The target is a Rieske domain-containing protein from Sulfolobaceae.

Target sequence: MAPVKKVKLCNISDVNEGDIKGFRIENRSLIVIKVKNKIYVYDALCTHRNCNLARMGILKDNKIVCTCHESEFDIETGKPVNGLARKPLTKYEFVIEDNTISVIIP

Starting nanobody binder, numbered sequentially along the chain: EVKLVESGGGLVQPGGSLRLSCAASGSISSFLLVGWYRQTPGKQRDLVADIFSRGRKSYGDSVKGRFTISRDNTKNTVYLQMNSLKPEDTAVYYCYGQGAGKRPYWGQGTQVTVSS

Co-folded model of the target and the binder:
């Protein structure tokens, strides 16, 4: 079994419905999103020009909107759906144990 | 916490104009997106206009060419200039603002009525 690193981020109650919450873990910048009581974890950098979604992102019309150049991504898949970005946001695997969100880092 | 207060609503004749204002209790410059929605009874809120912090504007199809949104960060205010008003523009108009990674803040609404 190949070793993976599990890094604790926060309690699920620390992320509010409709928020984008930023984290910095071991020189990685991540965002955690809660929508309709579901958790999504992505790299924080917009794939157009690496704008940080923790500072420049909003959730609007069920999309992640990067306000730097207005690229839009599907919340559930991270795929670009409008604007200049051509690649999906990098999705991180995570687990929820005892209401704690932990990210899986290769 | 930011509070948004709308003003400028009222009764106006068809073809007339109104200017709505939305004053923020906090700094409006901290919002990445500010704008206006409207709602008629029994219907969902519809986008009227919004403006990003970088200045790009969007409008609902039914108001393009008649309404203009602007923001004045020094006065902490968002404006909606409504020209060539029609009876179908009758609605409660809500200001909203959205900061980085946060849910929108909403005002309490101002009534606009377009009638003879």
């Amino acid at each position: 079994m190949a070793p993976v690193k599990k890094v604790k981020l926060c309690n699920i109650s620390d992320v509010n419905e409709g928020d984008i919450k930023g984290f910095r873990i071991e020189n990685r910048s991540l965002i955690v999103i809660k929508v309709k009581n579901k958790i999504y974890v992505y790299d924080a950098l917009c794939t157009h020009r690496n704008c940080n979604l923790a500072r420049m992102g909003i959730l609007k019309d069920n999309k992640i909107v990067c306000t730097c150049h207005e690229s839009e991504f599907d919340i559930e898949t991270g795929k670009p759906v409008n604007g200049l970005a051509r690649k999906p946001l990098t999705k991180y695997e995570f687990v929820i144990e005892d209401n704690t969100i932990s990210v899986i880092i290769p | 916490e930011v509070k948004l207060v709308e003003s400028g609503g009222g009764l106006v004749q068809p073809g007339g104009s109104l200017r709505l204002s939305c004053a923020a209790s906090g700094s409006i410059s901290s919002f990445l997106l500010v704008g206006w929605y409207r709602q008629t009874p029994g219907k969902q809120r519809d986008l009227v206009a919004d403006i990003f912090s970088r200045g790009r504007k969007s409008y609902g199809d039914s108001v393009k060419g008649r309404f203009t949104i602007s923001r004045d960060n020094t006065k902490n205010t968002v404006y909606l200039q409504m020209n060539s008003l029609k009876p179908e523009d009758t609605a409660v108009y809500y200001c909203y603002g959205q900061g980085a990674g946060k849910r929108p803040y909403w005002g309490q609404g101002t009534q606009v009525t377009v009638s003879s």

Every structure and binding effect here is computed rather than measured.

## Round 1

Binder Leu32 packs against target Met56, Ile58 and Thr67, Tyr96 grazes target Lys60, and Gly101 forms backbone hydrogen bonds with target Ile20 and Gly57. Does p.Leu32Phe + p.Tyr96Ser + p.Gly101Asn bring stronger binding than the starting design?

No, predicted binding weakens, and no reliable pose emerges. A side chain at 101 may crowd the backbone pairing, though any of the mutations could be responsible.

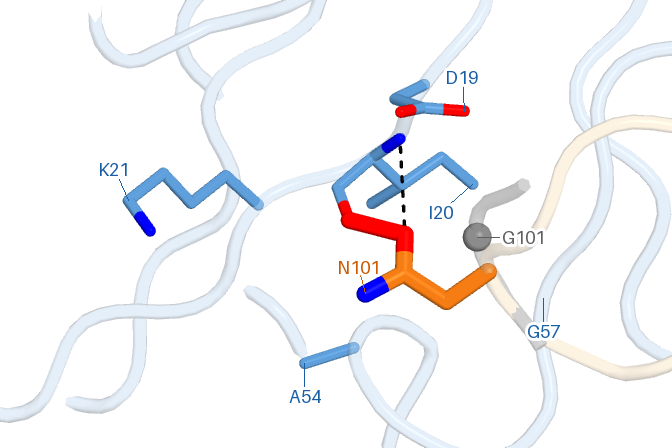
Binder p.Gly101Asn near target Ile20 and Gly57, with the old side chain gray, the new orange and target residues blue. Here and below, any dashes link polar atoms that lie close in one sampled model; a bond that most other predictions lack is treated as absent in the text.

## Round 2

Binder Phe52 rests on target Thr67 and Glu70, Arg56 salt-bridges to that glutamate, and Ser58 has no lasting contact. Could p.Phe52Tyr + p.Arg56Ser + p.Ser58Lys weaken the interaction?

Unlikely; predicted binding strengthens, making this the running best. Tyr52 keeps the packing, Ser56 hydrogen-bonds to target Glu70, and Lys58 bridges target Glu70 and Glu72. The relocated positive charge may serve this acidic patch better.

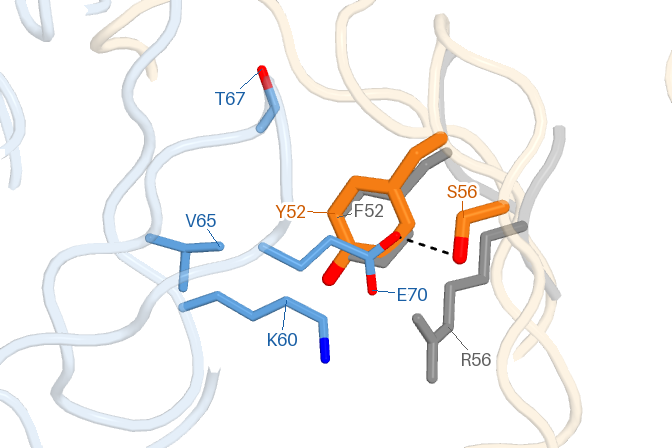
Binder p.Phe52Tyr + p.Arg56Ser near target Thr67 and Glu70.

## Round 3

Binder Leu32 sits against target Ile58, Asp50 pairs with target Lys60, and Ser56 and Arg103 hydrogen-bond to target Glu70 and the Glu17 backbone, respectively. Would p.Leu32Trp + p.Asp50Glu + p.Ser56Thr + p.Arg103Phe make a stronger or weaker candidate?

Much weaker, the model suggests, with no dependable pose. Tryptophan may overfill leucine's space, and the longer glutamate may misplace its charge.

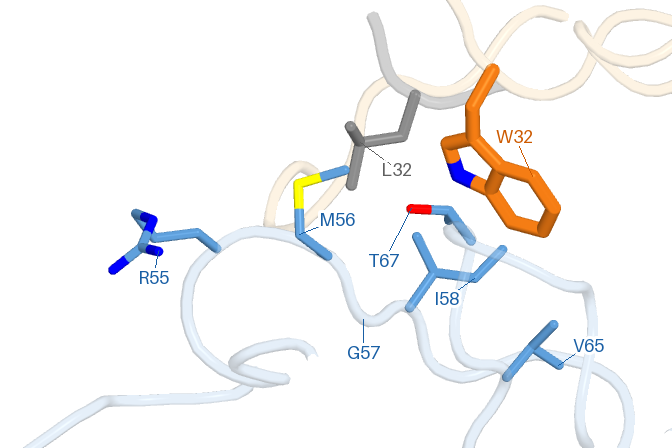
Binder p.Leu32Trp near target Met56, Ile58 and Thr67.

## Round 4

Binder Leu32 and Leu33 flank target Ile58, Asp50 meets target Lys60, and Gly101 pairs with the target backbone. Can p.Leu32Arg + p.Leu33Asn + p.Asp50Glu + p.Gly101Asn be regarded as beneficial?

No, it is predicted to be highly detrimental, leaving the pose uncertain. Polar replacements for both leucines plausibly suit this hydrophobic surface poorly.

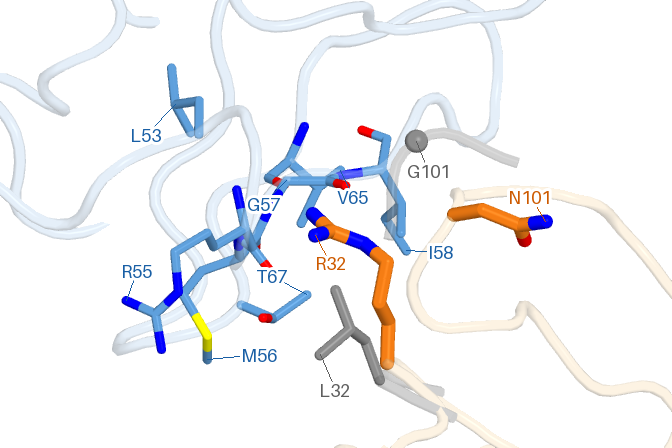
Binder p.Leu32Arg + p.Gly101Asn, overlaid on the earlier pose, near target Met56, Gly57 and Ile58.

## Round 5

Binder Tyr52 lies on target Thr67 and Glu70. Gln98 and, faintly, Gly99 touch target Ile58, while Gln98 and Arg103 hydrogen-bond to the target backbone at Leu59 and Glu17, respectively. In the model, does p.Tyr52Leu + p.Gln98Val + p.Gly99Arg + p.Arg103Pro tighten or loosen the complex?

It loosens the modelled complex greatly, and placement becomes unreliable. Losing the aromatic ring or glutamine's hydrogen-bonding amide may contribute.

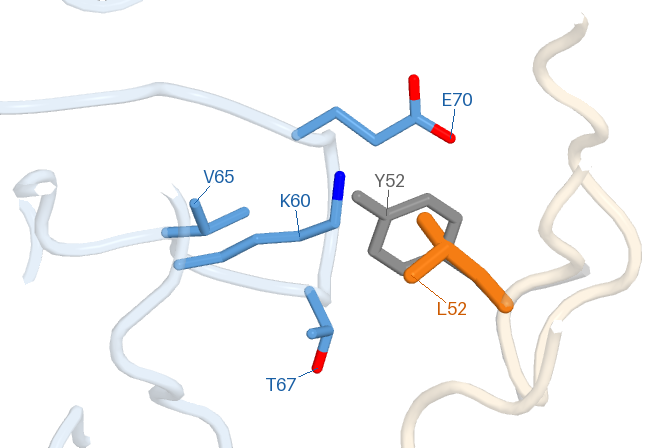
Binder p.Tyr52Leu near target Thr67 and Glu70.

## Round 6

Binder Gly99 only brushes target Ile58, and Arg103 bonds to the backbone of target Glu17. In what direction, if any, would p.Gly99Leu + p.Arg103Pro move binding?

Upward, by prediction, and both mutations join the running best. Leu99 remains peripheral, Pro103 packs against target Gly18, and binder Lys102 gains a salt bridge to target Asp19. Proline may stiffen the CDR3 loop in a useful shape, though its effect is not isolated.

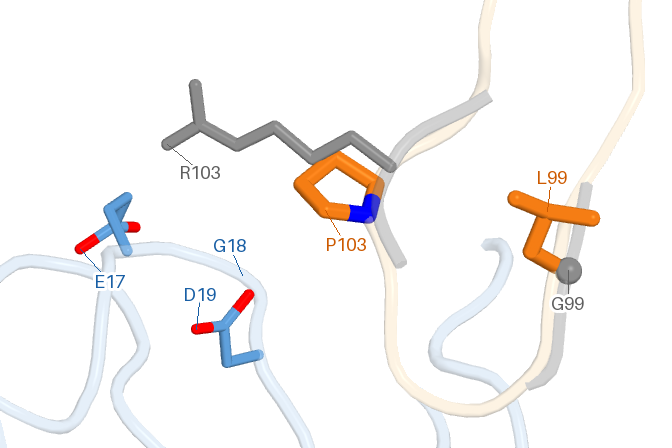
Binder p.Arg103Pro + p.Gly99Leu near target Glu17, Gly18 and Asp19.

## Round 7

Binder Ser56 hydrogen-bonds to target Glu70, Gln98 contacts target Ile58 and Leu59, and Leu99 skims Ile58. Does p.Ser56Ile + p.Gln98Trp + p.Leu99Tyr bind more strongly than the running best?

No, computed binding weakens sharply. Trp98 keeps the backbone bond and adds packing on target Lys60, while Tyr99 stays marginal. Ile56 merely rests against Glu70, and binder Lys58 and Lys102 lose their bridges to target Glu70 and Asp19. Extra bulk apparently cannot replace these polar links.

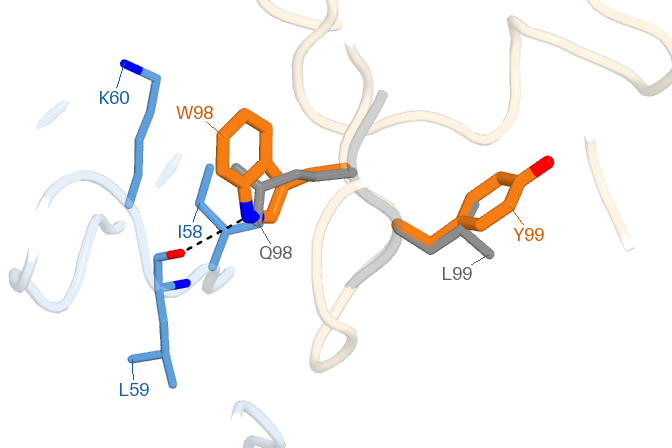
Binder p.Gln98Trp + p.Leu99Tyr near target Ile58, Leu59 and Lys60.

## Round 8

Binder Leu32, Asp50, Ser56 and Gly101 engage target Ile58, Lys60, Glu70 and Gly57, respectively. Could p.Leu32Tyr + p.Asp50Asn + p.Ser56Arg + p.Gly101Arg weaken the interaction?

Yes, a large loss is predicted, without a trustworthy pose. Asparagine lacks the charge for a salt bridge, and the additions at 32 and 101 may be too large.

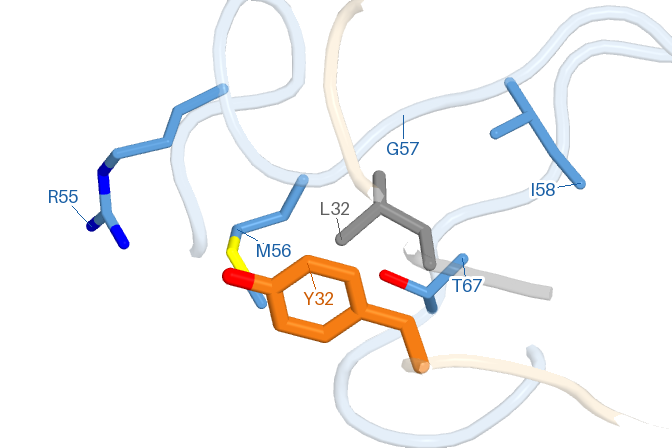
Binder p.Leu32Tyr near target Met56, Ile58 and Thr67.

## Round 9

Binder Asp50 pairs with target Lys60, Leu99 grazes target Ile58, Ala100 lies against target Arg55, and Gly101 bonds to the target backbone. Would p.Asp50Asn + p.Leu99Thr + p.Ala100Glu + p.Gly101Ser make a stronger or weaker candidate?

Far weaker in the prediction, with no settled pose. Any attraction between Glu100 and Arg55 seems insufficient, perhaps because the Lys60 bridge is forfeited or even serine crowds position 101.

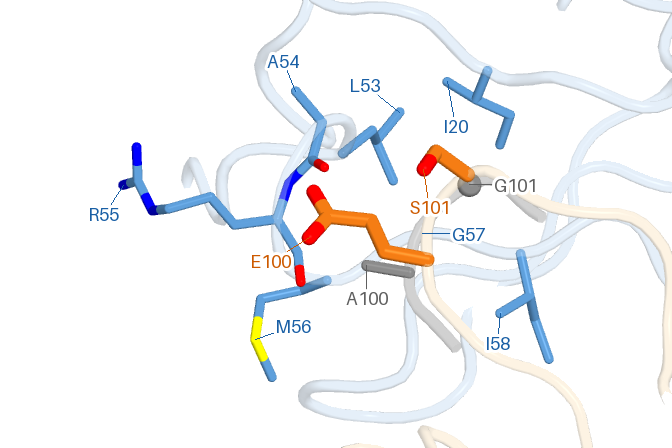
Binder p.Ala100Glu + p.Gly101Ser, overlaid on the earlier pose, near target Ile20, Arg55 and Gly57.

## Round 10

Binder Leu32 packs on target Ile58, Leu99 hardly reaches it, and Ser56 bonds to target Glu70. Can p.Leu32Phe + p.Ser56Ala + p.Leu99His be considered beneficial?

No, the model finds it very harmful and cannot place the binder confidently. Alanine lacks serine's hydroxyl, and phenylalanine may fit leucine's niche badly.

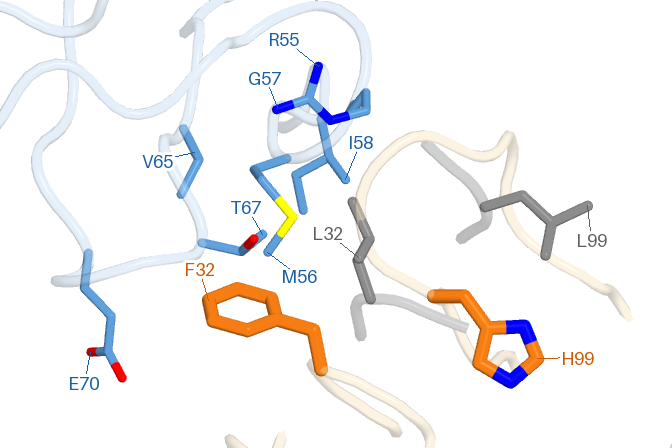
Binder p.Leu32Phe + p.Leu99His near target Met56, Ile58 and Thr67.

## Round 11

Binder Tyr52 and Lys58 engage target Glu70, Arg54 leans on target Cys68, and Ala100 meets target Arg55. Does p.Tyr52Leu + p.Arg54Asn + p.Lys58Asn + p.Ala100Pro tighten or loosen the modelled complex?

It loosens it markedly, leaving no credible pose. Removing both the ring and the lysine's charge probably undermines the hold on the acidic patch.

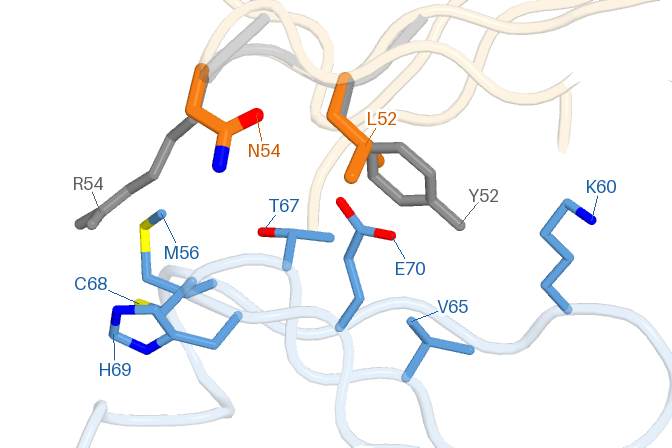
Binder p.Tyr52Leu + p.Arg54Asn, overlaid on the earlier pose, near target Thr67, Cys68 and Glu70.

## Round 12

Binder Tyr52 covers target Thr67 and Glu70, and Arg54 touches target Cys68. Which way, if any, would p.Tyr52Leu + p.Arg54Ser move binding?

Steeply downward, the calculation indicates. Leu52 retains both neighbours, but Ser54 makes no stable contact, and binder Lys58 loses its bridge to Glu70. The ring may help organize that pairing, although neither mutation is tested alone.

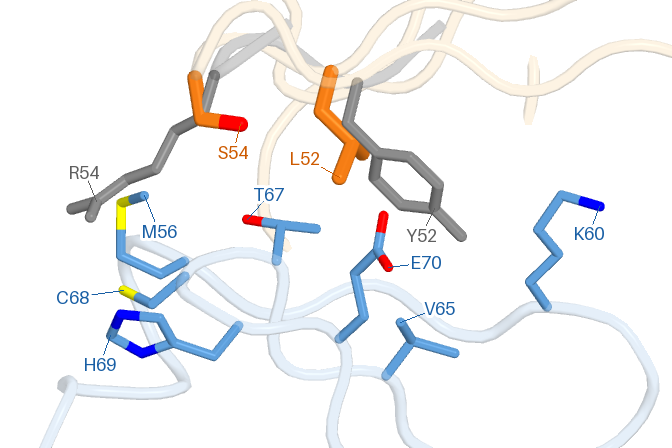
Binder p.Tyr52Leu + p.Arg54Ser near target Thr67, Cys68 and Glu70.

## Round 13

Binder Arg54 packs against target Cys68, and Gly101 hydrogen-bonds to target Ile20 and Gly57. Does p.Arg54Thr + p.Gly101Lys bind more strongly than the running best?

No, predicted binding falls heavily, and the pose is unresolved. Lysine is the likelier cause, since close backbone pairing may leave little room for a side chain.

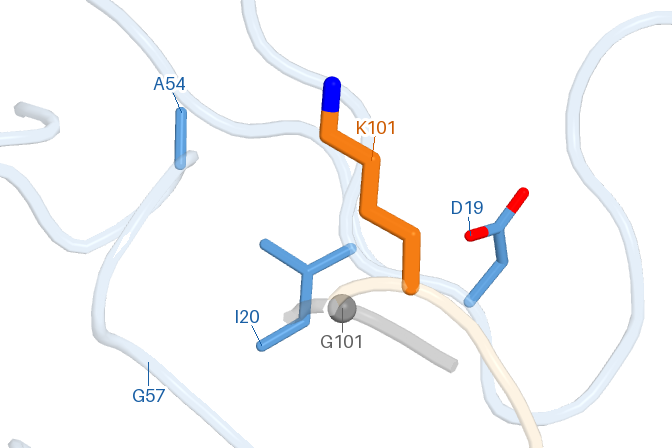
Binder p.Gly101Lys near target Ile20 and Gly57.

## Round 14

Binder Ile28 has no regular contact, while Arg54, Leu99 and Pro103 meet target Cys68, Ile58 (faintly) and Gly18, respectively. Could p.Ile28Leu + p.Arg54Thr + p.Leu99Arg + p.Pro103Gly weaken the interaction?

Yes, the model expects weaker binding. Leu28 stays out of contact, Thr54 skims target Thr67 and Cys68, Arg99 grazes Ile58, and Gly103 only brushes target Asp19. Giving up proline's packing and rigidity may explain the decline.

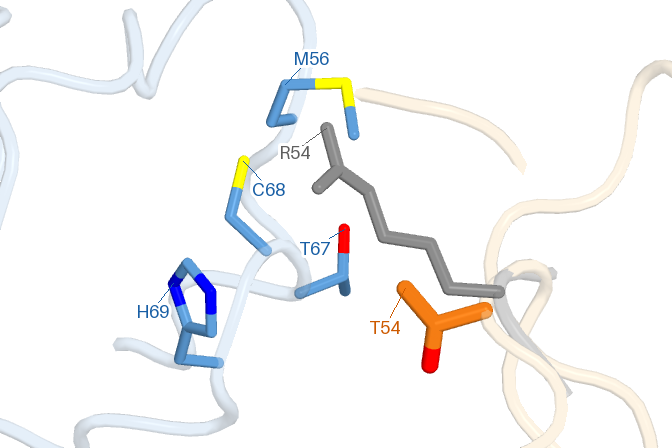
Binder p.Arg54Thr near target Thr67 and Cys68.

## Round 15

Binder Tyr52 and Arg54 rest on target Thr67 and Cys68, respectively, Tyr96 grazes target Lys60, and Gly101 pairs with the target backbone. Would p.Tyr52Asn + p.Arg54Lys + p.Tyr96Phe + p.Gly101Lys make a stronger or weaker candidate?

Much weaker, as computed, with no convincing pose. Two mutations are conservative, so suspicion falls on the lost ring at 52 and lost glycine at 101.

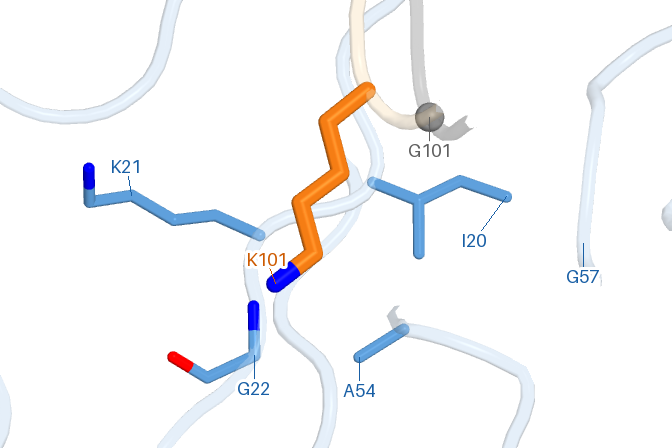
Binder p.Gly101Lys, overlaid on the earlier pose, near target Ile20 and Gly57.

## Round 16

Binder Tyr96 brushes target Lys60, while Gln98, Ala100 and Gly101 engage target Leu59, Arg55 and Gly57, respectively. Can p.Tyr96Trp + p.Gln98Asp + p.Ala100Arg + p.Gly101Pro be regarded as beneficial?

No, it is predicted to be severely detrimental, and no firm pose is found. Proline cannot donate a backbone hydrogen bond, and Arg100 may repel target Arg55.

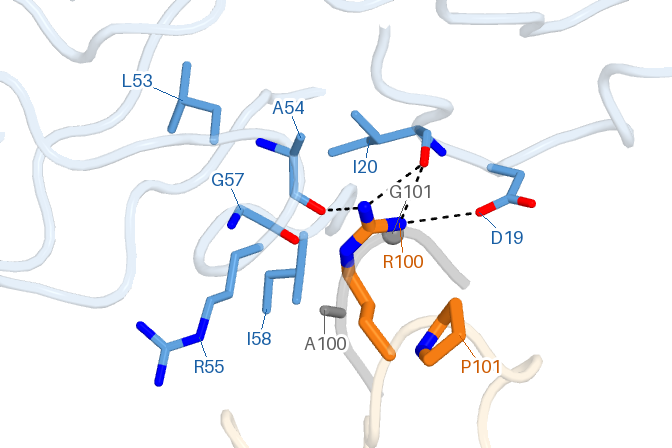
Binder p.Ala100Arg + p.Gly101Pro near target Ile20, Arg55 and Gly57.

## Round 17

Binder Ser30, Ser53 and Lys57 lack persistent contacts, and Arg54 packs on target Cys68. In the model, does p.Ser30Asp + p.Ser53Arg + p.Arg54Thr + p.Lys57Ala tighten or loosen the complex?

It tightens the predicted complex and becomes the running best. Arg53 grazes target Met56, Thr54 lightly touches target Thr67, Cys68 and Glu70, and Asp30 and Ala57 stay clear. These contacts do not explain the gain, but arginine at 54 appears dispensable.

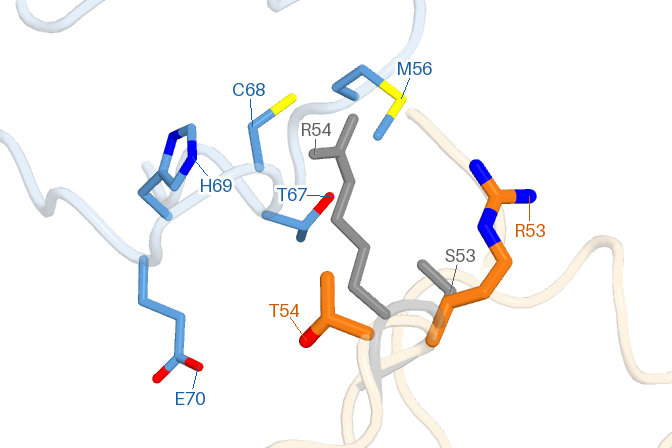
Binder p.Arg54Thr + p.Ser53Arg near target Met56, Thr67 and Cys68.

## Round 18

Binder Leu32, Asp50 and Pro103 engage target Ile58, Lys60 and Gly18, respectively, while Thr54 skims target Cys68. In what direction, if any, would p.Leu32Met + p.Asp50Thr + p.Thr54Lys + p.Pro103Ile move binding?

Far downward in the model, with the pose in doubt. Sacrificing aspartate's charge and proline's constraint may both be costly.

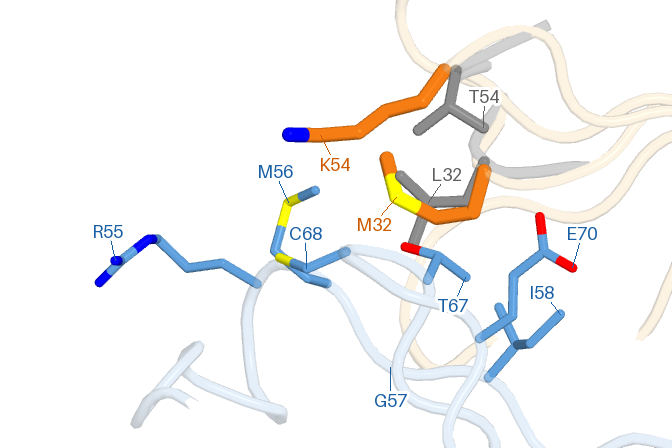
Binder p.Leu32Met + p.Thr54Lys near target Met56, Ile58 and Cys68.

## What the target wants

The best design comes from round 17 and retains the mutations of rounds 2 and 6. Its predicted binding is far better than the starting design's, with moderate confidence in the interface.

Final sequence: EVKLVESGGGLVQPGGSLRLSCAASGSISDFLLVGWYRQTPGKQRDLVADIYRTGSAKYGDSVKGRFTISRDNTKNTVYLQMNSLKPEDTAVYYCYGQLAGKPPYWGQGTQVTVSS

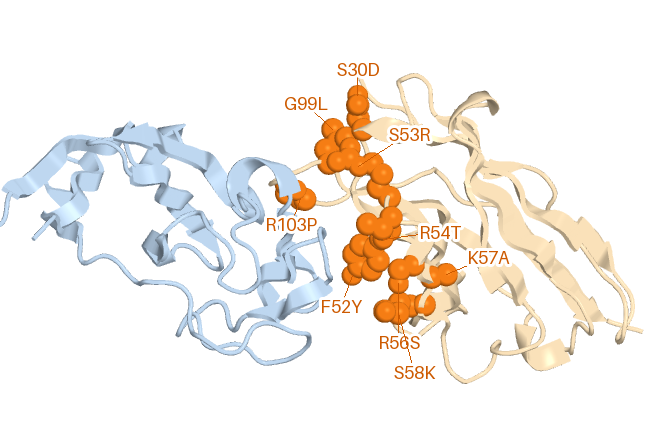
The final complex, with the target pale blue, the binder pale orange and side chains differing from the start as orange spheres.

The predictions favor binder leucines at 32 and 33 around target Ile58, and a short acid at 50 facing target Lys60. Around target Glu70, they favor an aromatic ring at 52, a small hydrogen-bond donor at 56 and a positive charge at 58.

In the binder's CDR3, they favor Gln98 bonding to target Leu59, a small Ala100 against target Arg55, and Gly101 pairing with target Ile20 and Gly57. Binder Lys102 reaches target Asp19, and Pro103 rests on target Gly18.

Replacing binder Leu32, Asp50 or Gly101 looks best avoided, as does removing the ring at 52. Every such variant has weaker predicted binding, although each also carries other mutations. The peripheral binder positions 30, 53, 54, 57 and 99 appear to offer more room for change.